AmpD is a bacterial amidase, here from Pseudomonadota, that helps recycle fragments of the cell wall. The starting binder is a 79-residue minibinder.

Target sequence: MSRFVVASLDAEGFWPLAKQIDSPNQDERPSGTLIDLVVVHSISLPPGVFGGPQVQQLFTNCLHPDEHPYFAQLAHLKVSAHFFINRNGAVTQFVSTYRRAWHAGVSCLKTVESSRERCNDFSIGIELEGTDSSTFSDLQYEAIASLAQVLHRAHPIAYWRAHSEIAPGRKTDPGPYFDWDRLLREAQIPGQMRP

Starting design: QEQSQPSSEDEESFDELYQKLMRMLGNGGGDSNSEEISELFQELIKMAREQGDDWFLMDLLQQYFEFKEEQAERARRQQ

Predicted complex (target, then binder):
């Protein structure tokens, strides 16, 4: 594995190894916010279907309501993530890591010492193409492990959580088939960031 | 706009309705209780819109769409 070719984020918070697509579903983080949480999600659109442009279209407000009966119901949602990693491990970035993406919903990070609401304010959202009922690909683990090391170089990341862990009772992703032990090992993430 | 966190009373009412929905879906929803399930979906979708939780709203819309498709398919097979 060639770690010497993995580029860092640029000065504006964009990863040169990701495809860059600007999402309008973003805004400023609160002033002075430390970016210390990464939230892992899964998504497929249409549900259970992989490989199409629909997640990108959702995050850019460009879903075609005529392509699927479900899409007309989504037309007014304003959501995004910083990164999307498809089944082939290709990474798309929608939002600078210095800006707030709209990925967490109603959420709270609970630690031994604190309880912090509005996780969008201080987190980076990574969407993996997937479902709660299926495993993720080796290429996806390689990509998110590389991205994790890149994020740790650029930001004071102290916590890694599932969406289900910051929005319990509301969200279930990335589901029980996401192998957290594998991510922590391959990205060399200290276990204390995920107790 | 800024997302507000629901009050503890609103969250408790929402959680109770969602747990009821999940129990009804888990018990083989769609036979004699399909109208009640539809009413619960519609109430939860309304509440999620009012809270501004677009991710949870998306999940509810997906679940409701899948429920309606299952009901339509069941009706076609029974003809």
């Amino acid at each position: 594995m060639s770690r010497f070719v993995v580029a860092s984020l640029d000065a504006e918070g964009f990863w040169p190894l990701a495809k860059q697509i600007d999402s309008p579903n973003q805004d400023e983080r609160p002033s002075g916010t430390l970016i210390d949480l990464v939230v892992v999600h899964s998504i497929s659109l249409p549900p259970g279907v992989f490989g199409g442009p629909q997640v990108q279209q959702l995050f850019t407000n460009c879903l075609h309501p005529d392509e699927h009966p479900y899409f007309a119901q989504l037309a007014h949602l304003k959501v995004s993530a910083h990164f999307f990693i498809n089944r082939n491990g290709a990474v798309t970035q929608f939002v600078s890591t210095y800006r707030r993406a709209w990925h967490a919903g109603v959420s709270c990070l609970k630690t031994v010492e604190s309880s912090r609401e509005r996780c969008n304010d201080f987190s980076i959202g990574i969407e993996l193409e997937g479902t709660d009922s299926s495993t993720f690909s080796d290429l996806q683990y390689e990509a998110i492990a590389s991205l994790a090391q890149v994020l740790h170089r650029a930001h004071p990341i102290a916590y890694w959580r599932a969406h289900s862990e910051i929005a319990p009772g509301r969200k279930t992703d990335p589901g029980p088939y996401f192998d957290w032990d594998r991510l922590l090992r391959e990205a060399q993430i200290p276990g204390q960031m995920r107790p | 706009q800024e997302q507000s966190q629901p009050s503890s009373e609103d969250e408790e009412s929402f959680d109770e309705l969602y747990q009821k929905l999940m129990r009804m879906l888990g018990n083989g929803g769609g036979d004699s209780n399909s109208e009640e399930i539809s009413e619960l979906f519609q109430e939860l979708i309304k509440m999620a819109r009012e809270q501004g939780d677009d991710w949870f709203l998306m999940d509810l819309l997906q679940q409701y769409f899948e429920f309606k498709e299952e009901q339509a398919e069941r009706a076609r097979r029974q003809q």

The site on AmpD combines a largely hydrophobic patch around Tyr70, Leu74 and Leu77, a pocket lined by Ile43, Val79 and His103, and loops bearing Val106, Arg170 and Lys171. The binder meets it mainly through its third helix. Every structure and binding effect described here is computed, and none has been measured.

Problem: What does E2R/L61S/Q62F do to the starting design? Binder Glu2 grazes target Arg118, Leu61 rests on target Gln73, and Gln62 lies against target Pro47 and Tyr70.

Solution: The candidate is predicted to be neutral and is set aside. Arg2 finds no lasting partner, Ser61 only brushes Tyr70 and Gln73, and Phe62 keeps the glutamine's neighbors. These positions may be tolerant, or a gain may mask a loss.

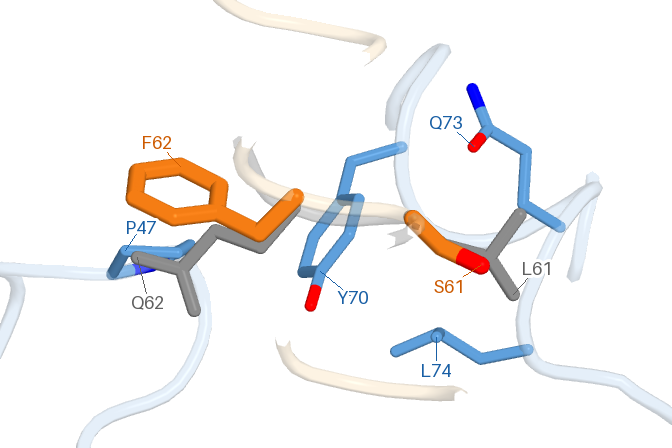
Q62F and L61S near target Pro47, Tyr70, Gln73 and Leu74, with old side chains gray, new ones orange and target residues blue. Dashes in these pictures mark polar contacts in a single prediction; the description keeps to bonds found in a majority of the models.

Problem: How does Q62E fare, putting a negative charge where binder Gln62 meets target Pro47 and Tyr70?

Solution: Predicted affinity holds steady, so Gln62 stays. Glutamate touches the same residues, suggesting that its similar shape matters more here than its charge.

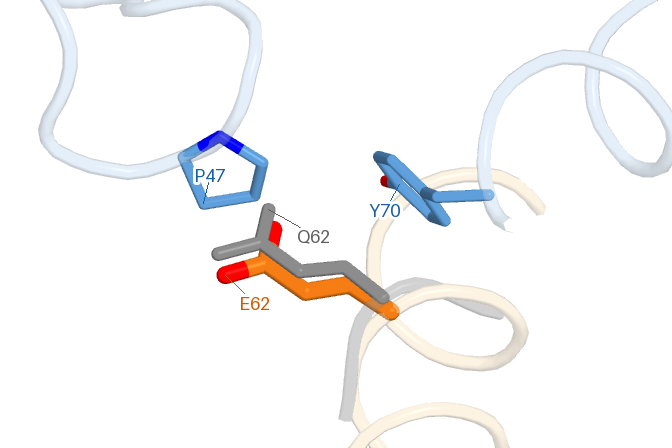
Q62E beside target Pro47 and Tyr70.

Problem: What happens with D53E? Binder Asp53, in the loop before the third helix, lies against target Gly105 and Val106, hydrogen-bonds to the Val106 backbone and forms a salt bridge with target Arg170.

Solution: Predicted affinity falls, and Asp53 stays. Glu53 retains only a faint contact with Val106. The charge is unchanged, so the extra methylene probably pushes the carboxylate out of position.

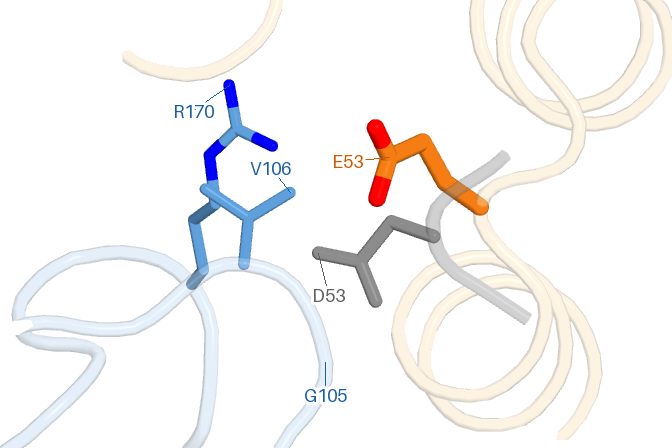
D53E with target Gly105, Val106 and Arg170.

Problem: Binder Phe56 leans on target Arg170. What follows from F56N?

Solution: This candidate underperforms in silico and is dropped. Asn56 hardly reaches Arg170, and binder Asp53 loses its salt bridge to that arginine, although binder Glu66 gains contact with target Pro47. A bulky nonpolar neighbor may hold the flexible arginine where Asp53 can pair with it.

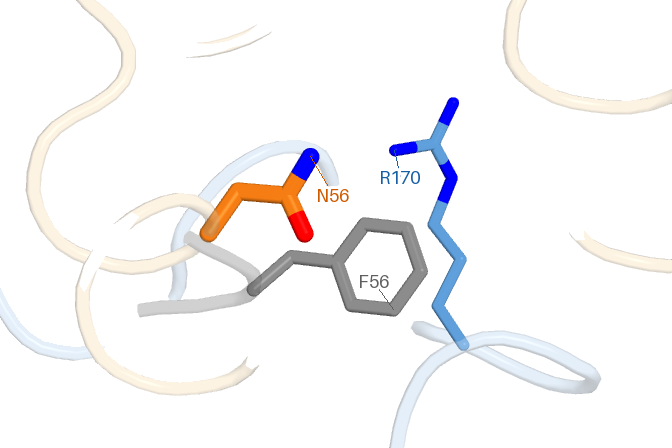
F56N next to target Arg170.

Problem: What is the effect of F65M, where the binder's ring covers target His68, Pro69 and Tyr70?

Solution: The substitution is predicted to be neutral, leaving Phe65 in place. Methionine gives up His68 but keeps Pro69 and Tyr70, so a flexible hydrophobic side chain seems to serve about as well as a ring.

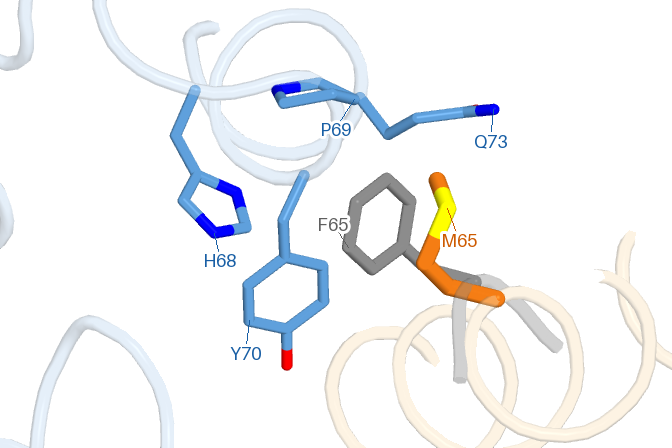
F65M with target His68, Pro69, Tyr70 and Gln73.

Problem: How does P6V/D54F/D59R compare? Binder Pro6 touches target Val106. Binder Asp54 contacts target Leu77 and hydrogen-bonds to the backbone of target Lys78, while binder Asp59 forms a salt bridge with target Lys171.

Solution: Predicted affinity falls steeply, and the candidate is discarded. It cannot be placed reliably on the target, so its contacts are unknown. Arg59 would face a like charge, and a phenylalanine side chain cannot hydrogen-bond to Lys78, but no single substitution can be blamed.

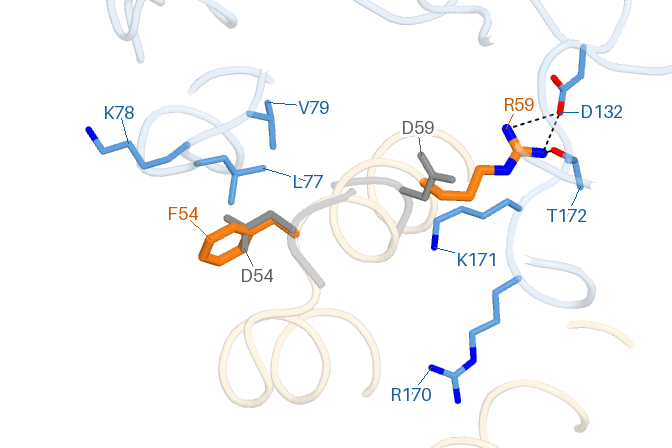
D54F and D59R with target Leu77, Lys78, Val79, Asp132, Arg170, Lys171 and Thr172.

Problem: What comes of Q3E/Q5E/D53E? Binder Gln3 touches target Gly105, Gln5 touches target Glu117, and Asp53 links target Gly105, Val106 and Arg170.

Solution: The combination is predicted to be deleterious and is not kept. Glu3 and Glu5 make no stable contact. Glu53 does pair with Arg170 this time, but loses Gly105 and Val106. Since D53E also lowers predicted affinity alone, it may account for the decline, and the salt bridge by itself appears insufficient.

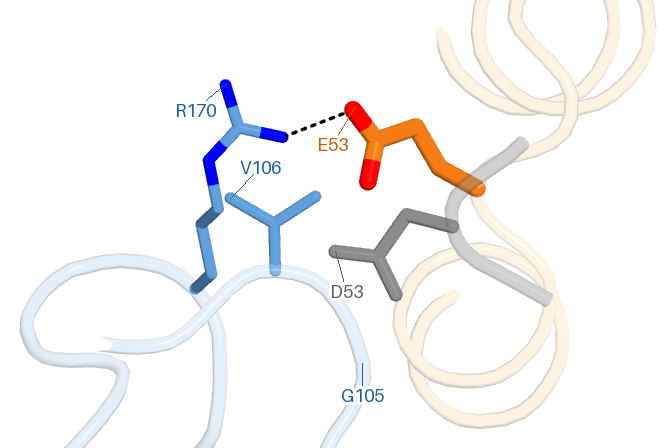
D53E in this candidate, with target Gly105, Val106 and Arg170.

Problem: Binder Gln5 sits against target Glu117. What does the positive charge of Q5R do?

Solution: Predicted affinity is essentially unchanged, so Gln5 remains. Arginine touches Glu117 without forming a salt bridge, perhaps because the binder's tail is too mobile to hold one.

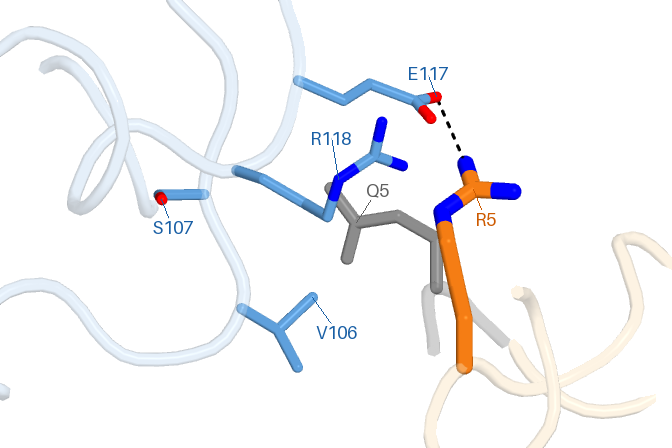
Q5R near target Val106, Ser107, Glu117 and Arg118.

Problem: How does the binder respond to Q51M/F56H/M58Q? Its Gln51 hydrogen-bonds to target Arg170, and its Phe56 rests on the same arginine. Its Met58 nestles among target Leu58, Leu74 and Leu77, with a backbone hydrogen bond to target Tyr70.

Solution: The candidate underperforms badly in silico, yields no trustworthy bound structure and is rejected. Disturbing Arg170's partners while putting an amide among leucines is a plausible cause, though the effects cannot be separated.

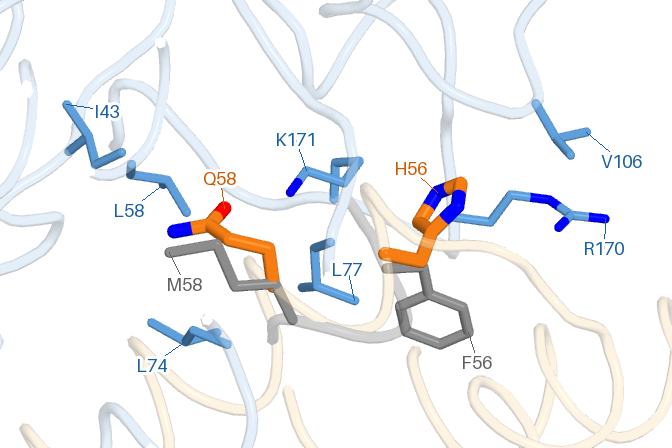
M58Q and F56H with target Ile43, Leu58, Leu74, Leu77, Val106, Arg170 and Lys171.

Problem: What about D54Y/M58R/D59L? Binder Asp54 contacts target Leu77 and Lys78, binder Met58 sits in the target's leucine cluster, and binder Asp59 pairs with target Lys171.

Solution: These substitutions are predicted to be strongly deleterious together, and none is retained. No dependable binding mode emerges. Burying arginine among leucines should be costly, and Leu59 cannot form a salt bridge, but either explanation is an inference.

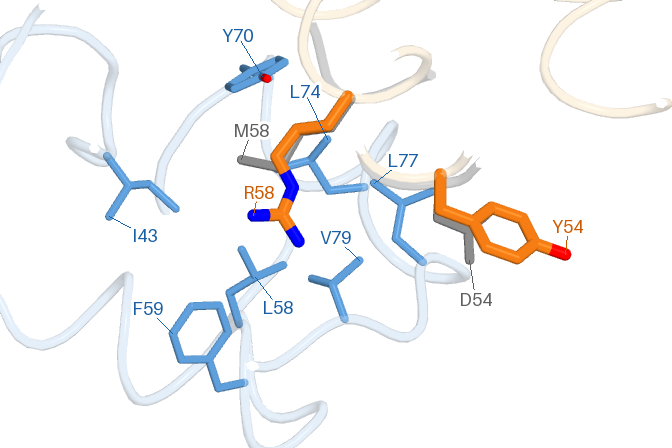
M58R and D54Y laid onto the earlier design's pose, with target Ile43, Leu58, Phe59, Tyr70, Leu74, Leu77 and Val79.

Problem: What does F56L do at the binder's Phe56 contact with target Arg170?

Solution: The predicted effect is neutral, and Phe56 stays. Leucine maintains the contact that asparagine nearly loses, suggesting that this position needs nonpolar bulk more than aromaticity.

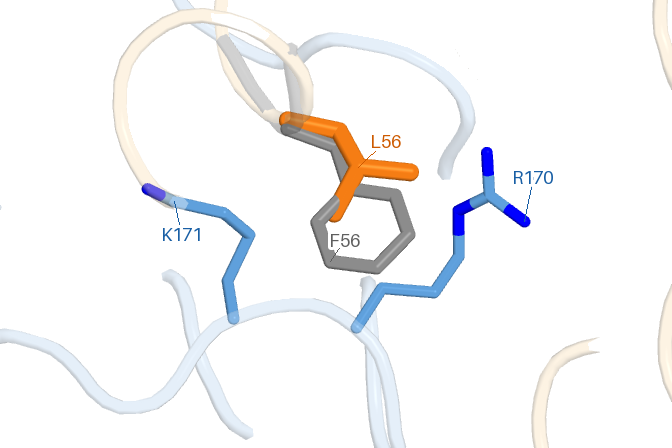
F56L beside target Arg170 and Lys171.

Problem: Binder Pro6 touches target Val106. How does P6A fare?

Solution: It performs on a par with the starting design in silico and is not adopted. Alanine has no persistent target contact, so the proline's probably contributes little.

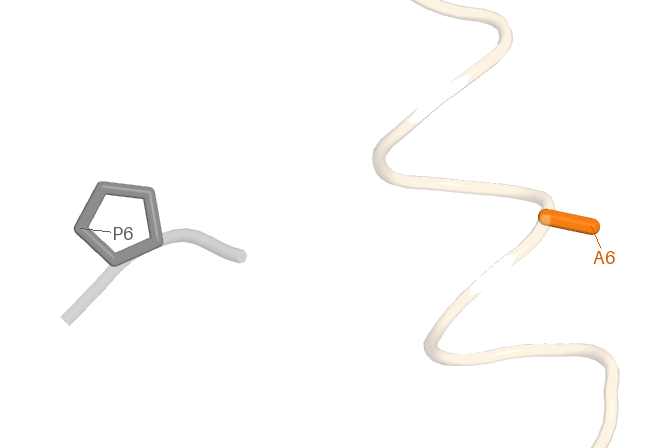
P6A with the old binder laid onto the new pose, and no target residue close enough to draw.

Problem: What happens with D15Q? Binder Asp15, in the first helix, has no stable contact with the target.

Solution: Predicted affinity rises, making this the best design so far. Gln15 lies against target Gly169 and hydrogen-bonds to its backbone, while binder Glu11 gains a salt bridge with target Arg170. Glutamine is longer than aspartate and can donate a hydrogen bond, which likely helps the first helix engage this loop.

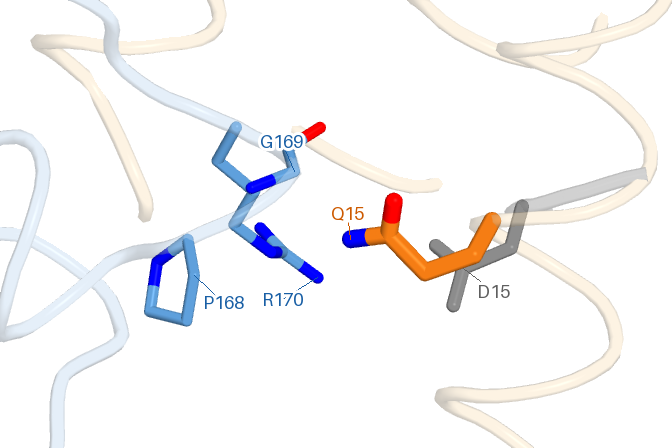
D15Q with target Pro168, Gly169 and Arg170.

Problem: With Gln15 carried forward, what does E2Y/D54H/L61F do? Binder Glu2 has no steady partner in this design, Asp54 contacts target Leu77 and the Lys78 backbone, and Leu61 touches target Gln73.

Solution: The candidate outperforms the best design so far in silico and replaces it. Tyr2 remains unengaged. His54 keeps Leu77 and the backbone hydrogen bond while also resting against Lys78, and Phe61 spreads across target Gln73, Leu74 and Leu77. Binder Gln15 shifts its hydrogen bond from target Gly169 to the Pro168 backbone. Fuller coverage around Leu77 is a likely explanation, although no substitution is tested alone.

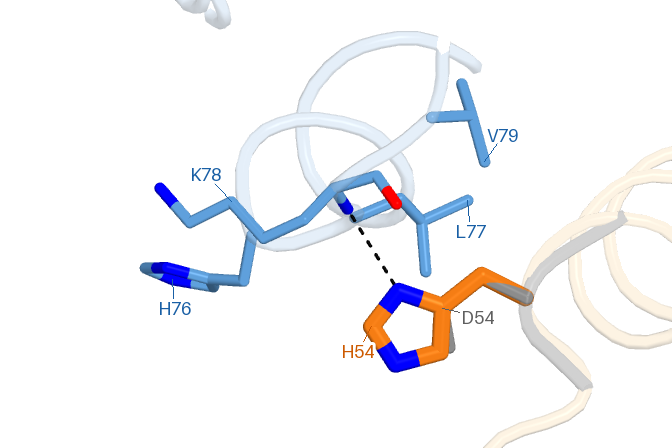
D54H with target His76, Leu77, Lys78 and Val79.

Problem: How does M58L affect this design? Binder Met58 contacts target Leu58, Leu74 and Leu77, and its backbone bonds to target Tyr70.

Solution: Predicted affinity stays level, and Met58 is retained. The new leucine keeps only Leu77, so the contacts do not explain the result. Remaining hydrophobic may be enough.

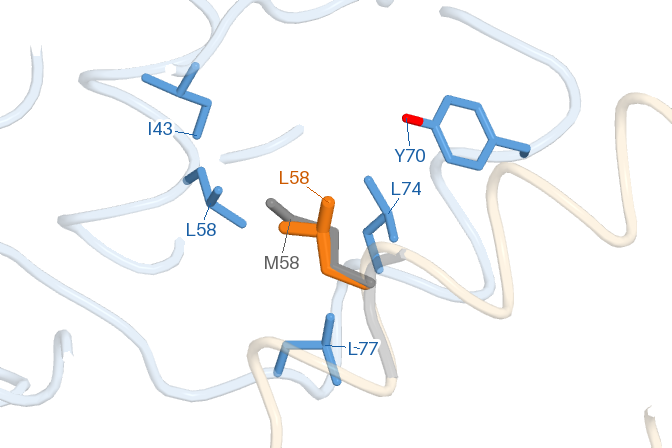
M58L with target Ile43, Leu58, Tyr70, Leu74 and Leu77.

Problem: What results from F14Q/W55V/Q63R? Binder Phe14 rests on target Arg170, and Gln63 has no lasting contact. Binder Trp55 fills the pocket of target Ile43, Phe59, Val79, His103 and His163, hydrogen-bonding to the backbone of Trp102 and His103.

Solution: The set is predicted to be neutral and is not carried forward. Val55 loses the tryptophan's hydrogen bonds but touches target Val79, His103, Ala104, Gly105 and Lys171. Gln14 hydrogen-bonds to target Gly169 and Arg170, Arg63 bonds to target Thr172, and binder Tyr18 also engages Gly169 and Arg170. Meanwhile, binder Gln3 and Gln15 lose hydrogen bonds, and Phe65 loses target Pro69. The gains may offset the losses, so this does not show that Trp55 is dispensable alone.

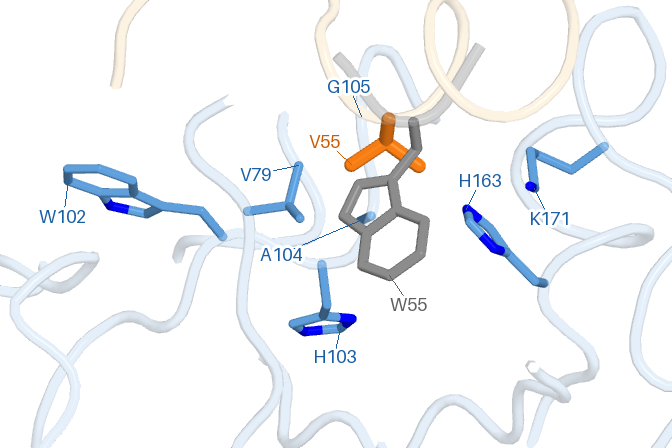
W55V with target Val79, Trp102, His103, Ala104, Gly105, His163 and Lys171.

The best design overall carries E2Y/D15Q/D54H/L61F. It far outperforms the start in silico, and its interface is predicted with confidence.

Final design: QYQSQPSSEDEESFQELYQKLMRMLGNGGGDSNSEEISELFQELIKMAREQGDHWFLMDLFQQYFEFKEEQAERARRQQ

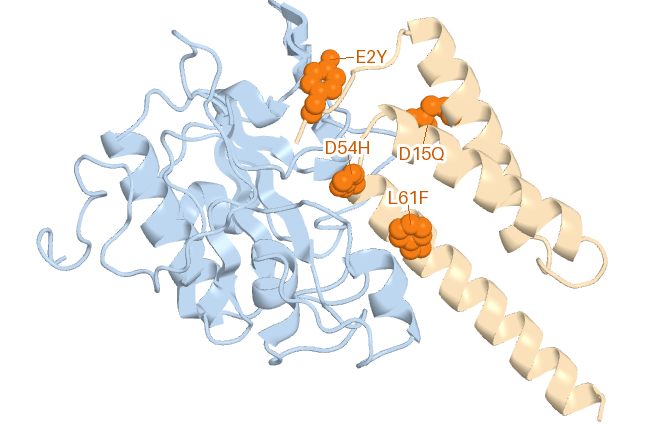
The final complex, with the target pale blue, the binder pale orange and side chains that differ from the start as orange spheres.

The predictions favor a binder that surrounds target Arg170, with aspartate at binder position 53, phenylalanine or leucine at 56, and glutamine at 15 to reach the neighboring backbone. Along the third helix, they favor methionine or leucine at 58, and His54 together with Phe61 around target Leu77. Trp55 in the pocket and Asp59 opposite target Lys171 belong to the best design, though neither is tested alone. Binder positions 5, 6, 62 and 65 tolerate the single substitutions tried.

The predictions argue against lengthening Asp53 to glutamate or putting a small polar residue at 56. With less certainty, because these changes come only in combinations, they also disfavor polar or charged side chains at binder position 58 and loss of the negative charge at 59.